# Side-chain replacements in a minibinder against a carboxymuconolactone decarboxylase family protein

The target, a carboxymuconolactone decarboxylase family protein from the Terrabacteria group, has the sequence: MPSRTLFLMYLRASQINGDSACVELHSRNAMAAGESKERVLAVSAWREANGFDAAERAALALSEAVTRLSDQDNPVSDEIFDEAARHFDETALATLIAGIATANLWNRFNVSTRQLPAGPAAK

The starting minibinder, 86 residues long, has the sequence: LYKIIYAIMVGVLIAIIAEFVKAGAPEQAVLVTETFAEQAKEQMERNGVPTESVDYVLQAIDAIKNGKSDDEVLELLEKAKDAINN

Predicted structure:
């Protein structure tokens, strides 16, 4: 599976969790991996954006569901999981899930320790 | 505070890499962990935390990328664990 997909998933999780350090990081890494600025900007509204294919939409839905566990009952529904499983084999799916969980853990550490984006924050 | 937090973060990366390597999926370990190890190292440097542990994690990631044996990767992960504890 391409690293671009993971960076989009990490970006979406980081937007939801309000981790500006990881929003910057994953946006930059997505673009370095070949994503356009337009696609990176569209991630926050991916449901209403054209240009994400079915596999990417499944990955983004999974990222949101795993990030918003406390917001609803049964947050990773069978529909969300089964759609991801249609596009990603067992190893890839484990990779996506491990990556999303790790990104969420990093988000929590970064936010709680007030970490800033990499490099000089020119303010 | 930072020493404990980054020890936990590095420990998580070690565990993820080890399990993907044991499952026969070492390249997936790189996909999951590399960006997080690099950010952790940068933050450790900024916050005055010695980077020896995360440096060994990055060496393990590089060993995977260069096709080194699972044993060589796991040895680097053991060095990372030892560095956390010193």
């Amino acid at each position: 599976m391409p690293s671009r997909t993971l960076f989009l998933m990490y970006l979406r999780a980081s937007q939801i969790n309000g981790d500006s350090a990881c929003v910057e990081l994953h946006s930059r890494n997505a673009m370095a991996a070949g994503e356009s600025k337009e696609r990176v900007l569209a991630v926050s509204a991916w449901r209403e954006a054209n240009g994400f294919d079915a596999a990417e939409r499944a990955a983004l839905a999974l990222s949101e569901a795993v990030t918003r566990l406390s917001d609803q009952d049964n947050p990773v529904s069978d529909e969300i999981f089964d759609e991801a499983a249609r596009h990603f084999d067992e190893t890839a799916l484990a990779t996506l899930i491990a990556g999303i969980a790790t990104a969420n853990l990093w988000n929590r550490f970064n936010v709680s320790t007030r970490q800033l984006p990499a490099g000089p924050a020119a303010k | 505070l930072y020493k404990i937090i980054y020890a936990i973060m590095v420990g998580v990366l070690i565990a993820i890499i080890a399990e993907f390597v044991k499952a026969g999926a070492p390249e997936q370990a790189v996909l999951v962990t590399e960006t997080f190890a690099e950010q952790a190292k940068e933050q450790m440097e900024r916050n005055g935390v010695p980077t020896e542990s995360v440096d060994y994690v990055l060496q393990a990631i590089d060993a995977i990328k260069n096709g080194k044996s699972d044993d060589e990767v796991l040895e680097l992960l053991e060095k990372a664990k030892d560095a956390i504890n010193n």

The site is largely helical, and two binder helices cover it. The first lays Ile5, Ile8, Met9, Val12, Leu13, Ile16 and Phe20 along target residues Ala98, Thr102, Leu105, Trp106 and Phe109. The second places Phe36 among the target's Tyr10, His26, Thr102, Ala103 and Trp106, while its polar side chains form hydrogen bonds with target residues including Asn29, Thr95 and Asn110.

All structures and effects on binding described here come from computation, not experiment. Each design is compared with the parent sequence, the best one found up to that point.

## The first helix and the surroundings of target Asn110

Replacing binder Tyr2 with Ala leaves predicted affinity about the same, and the parent sequence stands. The tyrosine only grazes target Thr113 and Gln115, and alanine makes no lasting contact. Hydrogen bonds from binder Arg46 and Asn47 to the target's Leu116 backbone and Gln115 also disappear, which suggests that this edge contributes little in the starting design.

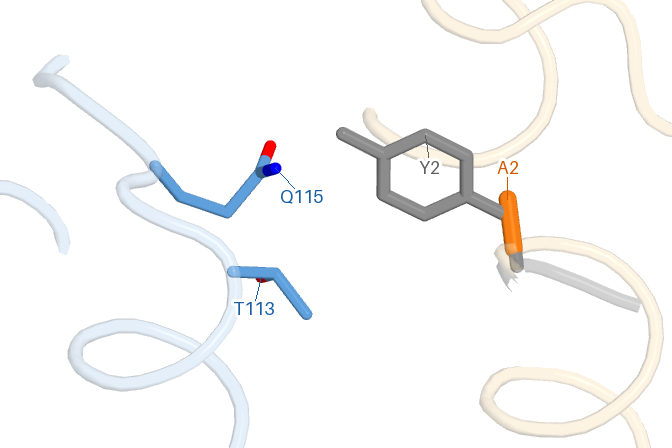
Binder Tyr2 to Ala beside target Thr113 and Gln115, with the old side chain in gray, the new one in orange and target residues in blue. Throughout, dashed lines are the polar contacts of just the one model drawn; only those that persist from model to model count as bonds in the text.

Changing Ile16 to Tyr together with Gln39 to Trp gives a far poorer predicted binder, and neither replacement is kept. In the parent sequence, Ile16 rests against target Thr102, while Gln39 touches Leu25 and hydrogen-bonds to Asn110. The new design cannot be placed reliably on the target. Two bulky aromatic groups may crowd the interface, but their effects cannot be separated.

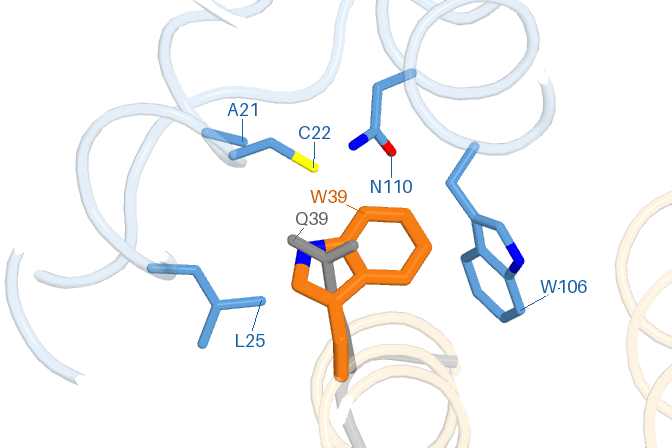
Binder Gln39 to Trp, with target Ala21, Cys22, Leu25, Trp106 and Asn110.

With Met9 to Lys, predicted affinity rises, and the design becomes the parent sequence. Lysine retains methionine's contacts with target Trp106 and Phe109 and adds a hydrogen bond to Asn110; binder Val32 also gains a contact with target Gly99. Lysine probably suits this spot because its methylene groups can lie against the aromatic rings while its amino group reaches a polar partner.

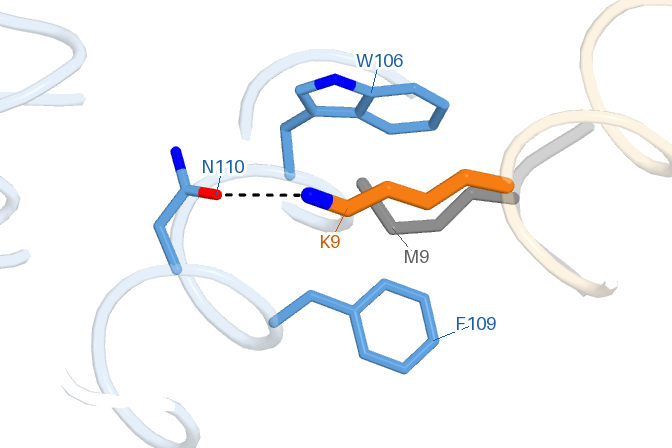
Binder Met9 to Lys, with target Trp106, Phe109 and Asn110.

## The central pocket and its flanks

When Phe36 to Ile is combined with Gln39 to His, computed binding goes down sharply, and the pair is discarded. Of the target pocket that surrounds phenylalanine, isoleucine reaches only Trp106. His39 lies against target Ala21 and Leu25 but lacks the hydrogen bond to Asn110, and binder Thr35 loses its hold on target Tyr10 and Asn29. New contacts elsewhere, including a hydrogen bond from the binder's Val32 backbone to target Tyr10, evidently do not compensate.

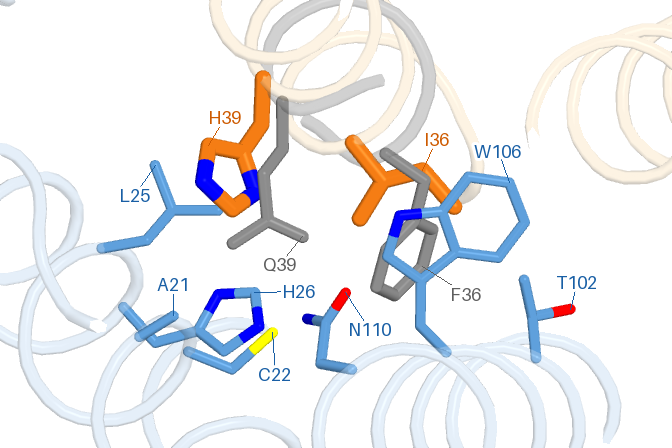
Binder Phe36 to Ile and Gln39 to His, among target residues including Ala21, Leu25, His26, Trp106 and Asn110.

Pairing Leu31 to Ala with Phe36 to Ile makes predicted affinity fall steeply, so the parent sequence is unchanged. Leu31 of the starting binder meets target Ser3 and Thr95, and this design therefore trims nonpolar surface at two points on the second helix. No dependable bound arrangement emerges, leaving it unclear how much each replacement costs.

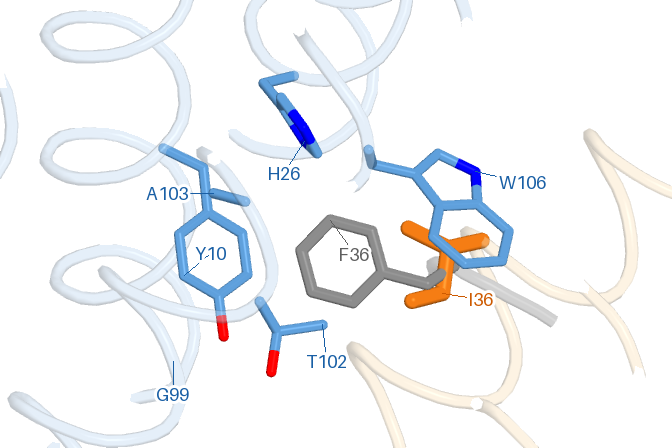
Binder Phe36 to Ile, with target Tyr10, His26, Gly99, Thr102, Ala103 and Trp106.

The replacement of Phe20 by Leu, in the first helix, has no appreciable effect on computed binding and is not adopted. Leucine gives up the ring's contact with target Ala98, and binder Gln28 loses its hydrogen bond to target Thr95. Both interactions appear dispensable.

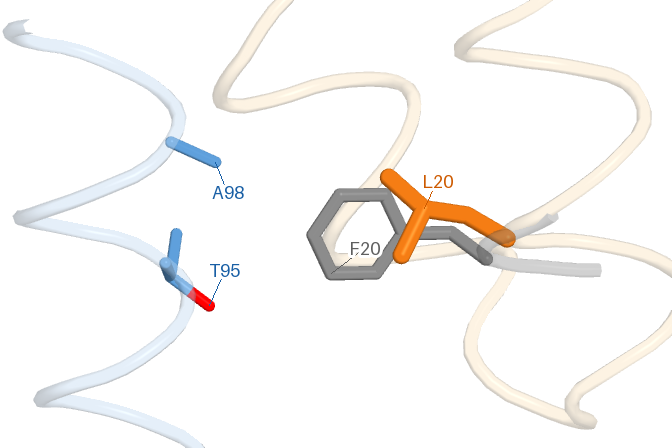
Binder Phe20 to Leu, near target Thr95 and Ala98.

With Val12 to Leu and Phe36 to Ala, the modelled interface deteriorates greatly, and both are dropped. Binder residue 12 switches from target Leu105 to Phe109. Ala36 still touches target Trp106 and hydrogen-bonds to it through the backbone, but a methyl group cannot span the pocket. Binder Thr35 again parts from target Tyr10 and Asn29, and binder Val32 from target Thr95. The emptied pocket is a plausible cause, although Leu12 may contribute.

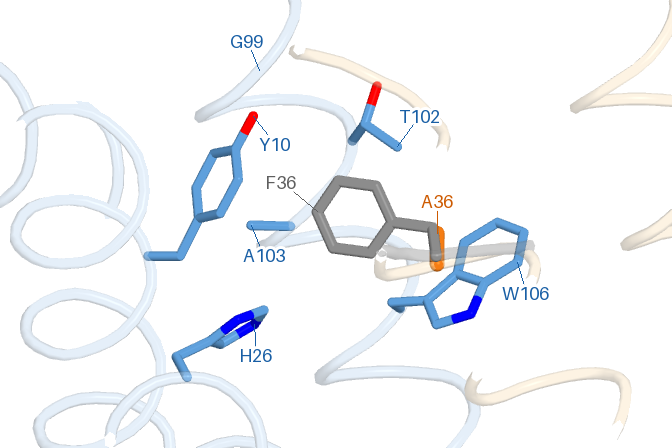
Binder Phe36 to Ala, among target residues including Tyr10, His26, Thr102 and Trp106.

On its own, Phe36 to Val yields a poorer predicted binder, and phenylalanine stays. Valine preserves the interactions with target Trp106 but reaches none of Tyr10, His26, Thr102 or Ala103. Neighbouring binder Thr35 also loses target Tyr10 and Asn29. Because this replacement is isolated, it suggests that the ring both fills the pocket and helps seat the adjacent part of the helix.

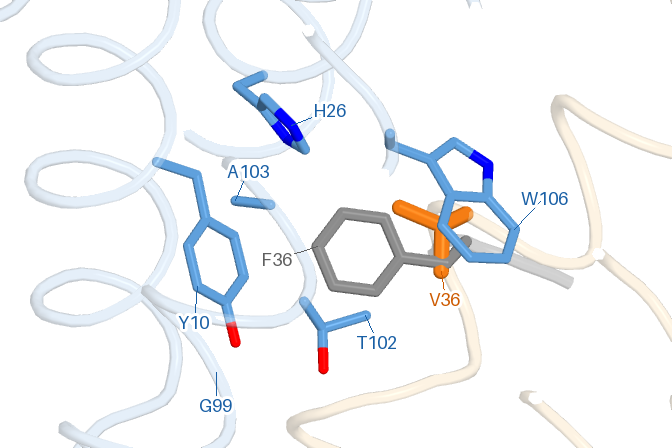
Binder Phe36 to Val, with target Tyr10, His26, Gly99, Thr102, Ala103 and Trp106.

## The second helix and its adjoining loops

Changing Val49 to Glu improves the modelled interface, and the replacement is carried forward. Neither side chain at this loop position makes a persistent contact with the target. Elsewhere, binder Glu42 gains a salt bridge with target Arg28, and binder Tyr2 settles against target Thr113 and hydrogen-bonds to its backbone, while binder Asn47 loses its bond to target Gln115. The benefit seems indirect, and the contacts do not show how glutamate brings it about.

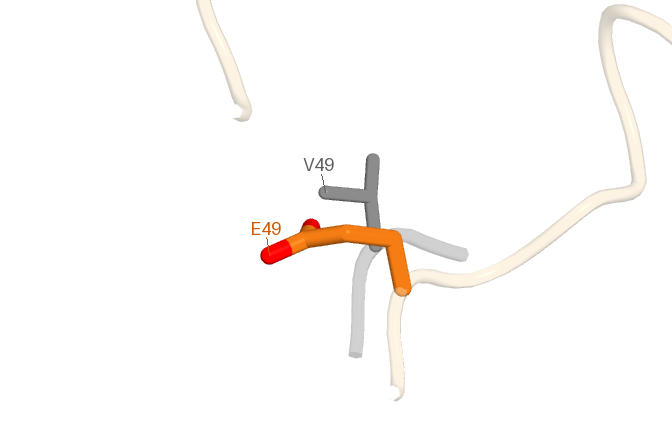
Binder Val49 to Glu, with no target residue near enough to be drawn.

Predicted affinity holds roughly level after Gln28 to Gly, and the parent sequence is retained. Glutamine lies against target Thr91 and Thr95 and hydrogen-bonds to the latter, whereas glycine only brushes Thr95. Binder Phe20 picks up a contact with that threonine, which may offset the loss.

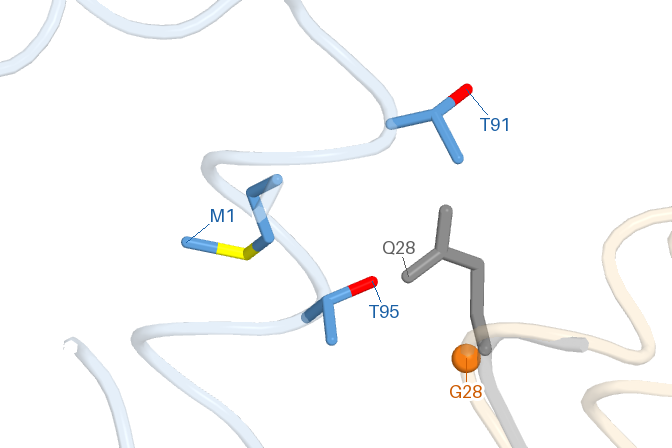
Binder Gln28 to Gly, near target Met1, Thr91 and Thr95.

Introducing Ala25 to Asp with Thr35 to Ser makes computed binding go up, and both enter the parent sequence. Asp25, in a loop, comes into marginal contact with target Thr91. Ser35 keeps the hydrogen bond to target Asn29 while shedding threonine's contacts with Phe7 and Tyr10, so a hydroxyl group may be enough here. These contacts do not readily explain the gain, and neither replacement can be credited alone.

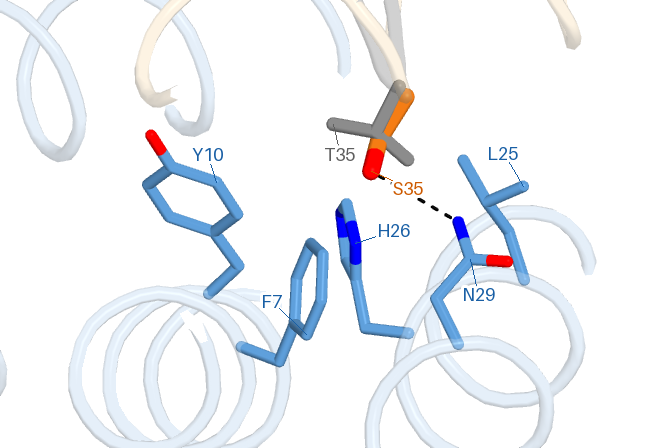
Binder Thr35 to Ser, with target Phe7, Tyr10, Leu25, His26 and Asn29.

The design carrying Phe36 to Gln is a much poorer predicted binder and is set aside. Glutamine retains only the contact and backbone hydrogen bond with target Trp106. Its flexible, polar side chain is probably a poor substitute for a broad ring in a partly aromatic pocket, where an amide could lose water without gaining a partner.

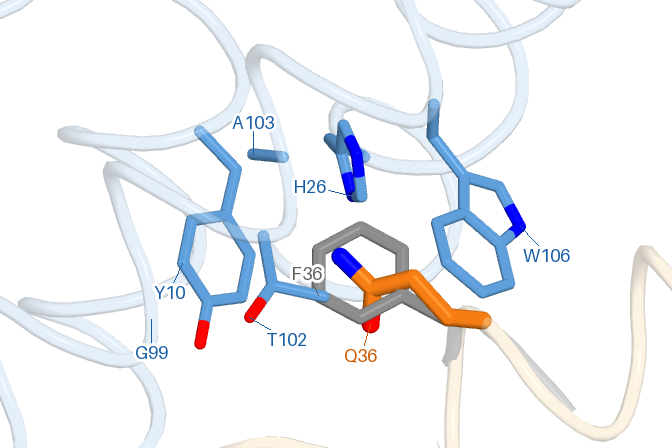
Binder Phe36 to Gln, among target residues including Tyr10, His26, Ala103 and Trp106.

After Glu38 to Leu, predicted affinity falls, so glutamate remains. It has only glancing contacts with target Leu25 and Asn29, and leucine has none that persist. So small a difference hardly accounts for the result; a charged side chain may simply suit this position at the rim better than a hydrophobic one.

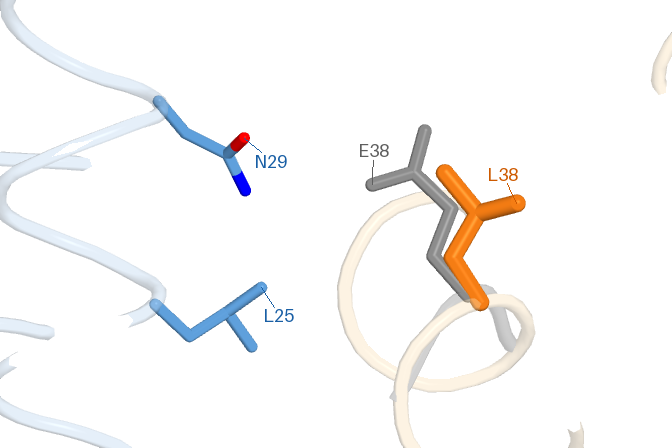
Binder Glu38 to Leu, near target Leu25 and Asn29.

## The aromatic surface around target Trp106 and Phe109

Changing Lys9 to Ile sends computed binding far down, and lysine is kept. Isoleucine still meets target Trp106 and Phe109 but cannot make the side-chain hydrogen bond to Asn110. Along the first helix, Tyr2 loses its bond to target Thr113, Ile8 its contact with Phe109, and Leu13 its contact with Trp106, although binder Gln39 and Ala40 now touch that tryptophan. As methionine also lacks the Asn110 bond, the size of the loss may partly reflect isoleucine's branched shape.

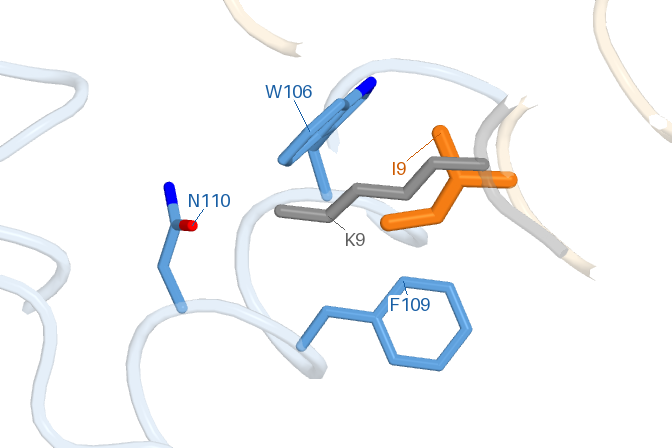
Binder Lys9 to Ile, with target Trp106, Phe109 and Asn110.

With Ile5 to Lys and Gln28 to Leu together, the modelled interface deteriorates severely, and neither is adopted. Binder residue 5 moves from target Phe109 to Thr113, while binder Tyr2 loses Thr113 and binder Val12 shifts from target Leu105 to Phe109. Leu28 touches target Thr95 without a hydrogen bond. The earlier tolerance of glycine at position 28 points toward a disturbed first helix, though a penalty from leucine cannot be excluded.

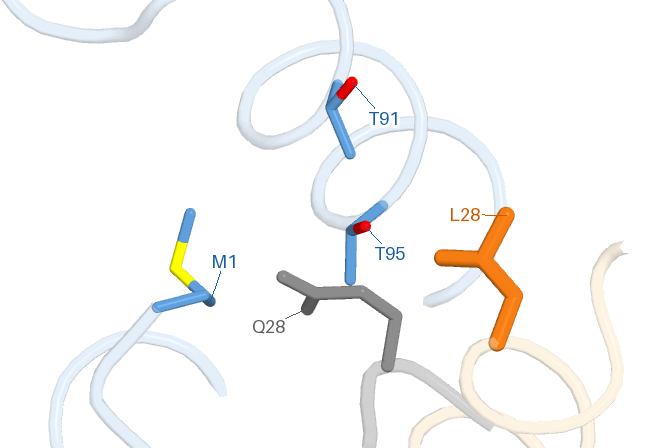
Binder Gln28 to Leu, near target Met1, Thr91 and Thr95.

Combining Ser35 to Val with Phe36 to Arg produces a poorer predicted binder, and the parent sequence stands. Valine exchanges the hydrogen bond to target Asn29 for a contact with Phe7. Arginine is long enough to reach target Tyr10, Thr102, Ala103 and Trp106, but the His26 contact and the backbone hydrogen bond to Trp106 are gone. The missing bonds or a partly buried charge could underlie the decline.

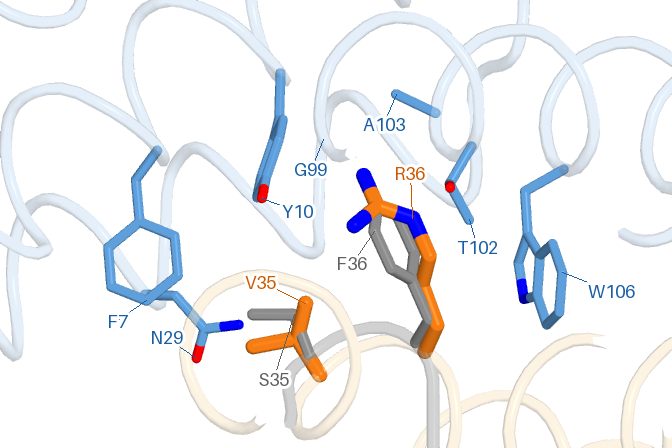
Binder Ser35 to Val and Phe36 to Arg, among target residues including Phe7, Tyr10, Asn29, Thr102 and Trp106.

## The interface as a whole

The best design carries Met9 to Lys, Ala25 to Asp, Thr35 to Ser and Val49 to Glu. It is a far better predicted binder than the starting sequence, and its interface is modelled with confidence.

Its sequence is: LYKIIYAIKVGVLIAIIAEFVKAGDPEQAVLVTESFAEQAKEQMERNGEPTESVDYVLQAIDAIKNGKSDDEVLELLEKAKDAINN

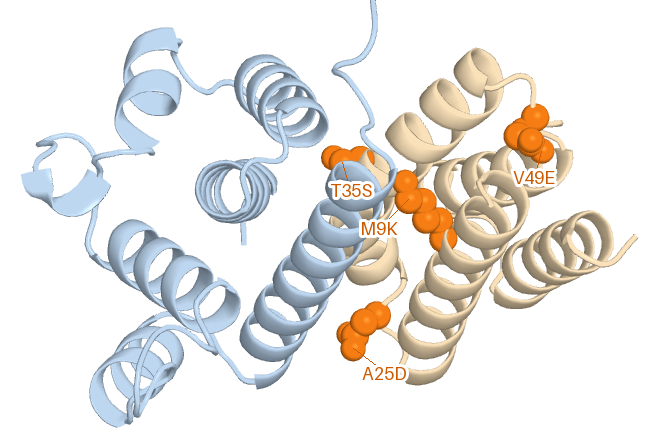
The whole final complex, with the target in pale blue, the binder in pale orange and side chains that differ from the start as orange spheres.

The predictions favor phenylalanine at binder position 36, filling the pocket formed by target Tyr10, His26, Thr102, Ala103 and Trp106. At position 9 they favor lysine, whose unbranched chain crosses target Trp106 and Phe109 to reach Asn110. Around it, the best design retains a nonpolar face of Ile5, Ile8, Val12, Leu13 and Ile16. Its second helix offers a small hydroxyl side chain at 35 to target Asn29, glutamines at 39 and 43 to Asn110, and glutamate at 42 to Arg28, although none of these supporting positions is tested alone.

At the periphery, the predictions prefer glutamate to the hydrophobic alternatives at positions 38 and 49, and they tolerate smaller residues at 2, 20 and 28 in the parent sequences where these are tried. They argue against small, polar or charged replacements at 36 and against isoleucine at 9. Less certainly, since the evidence comes from paired replacements, they also disfavor a charge at 5 and bulky aromatic side chains at 16 and 39.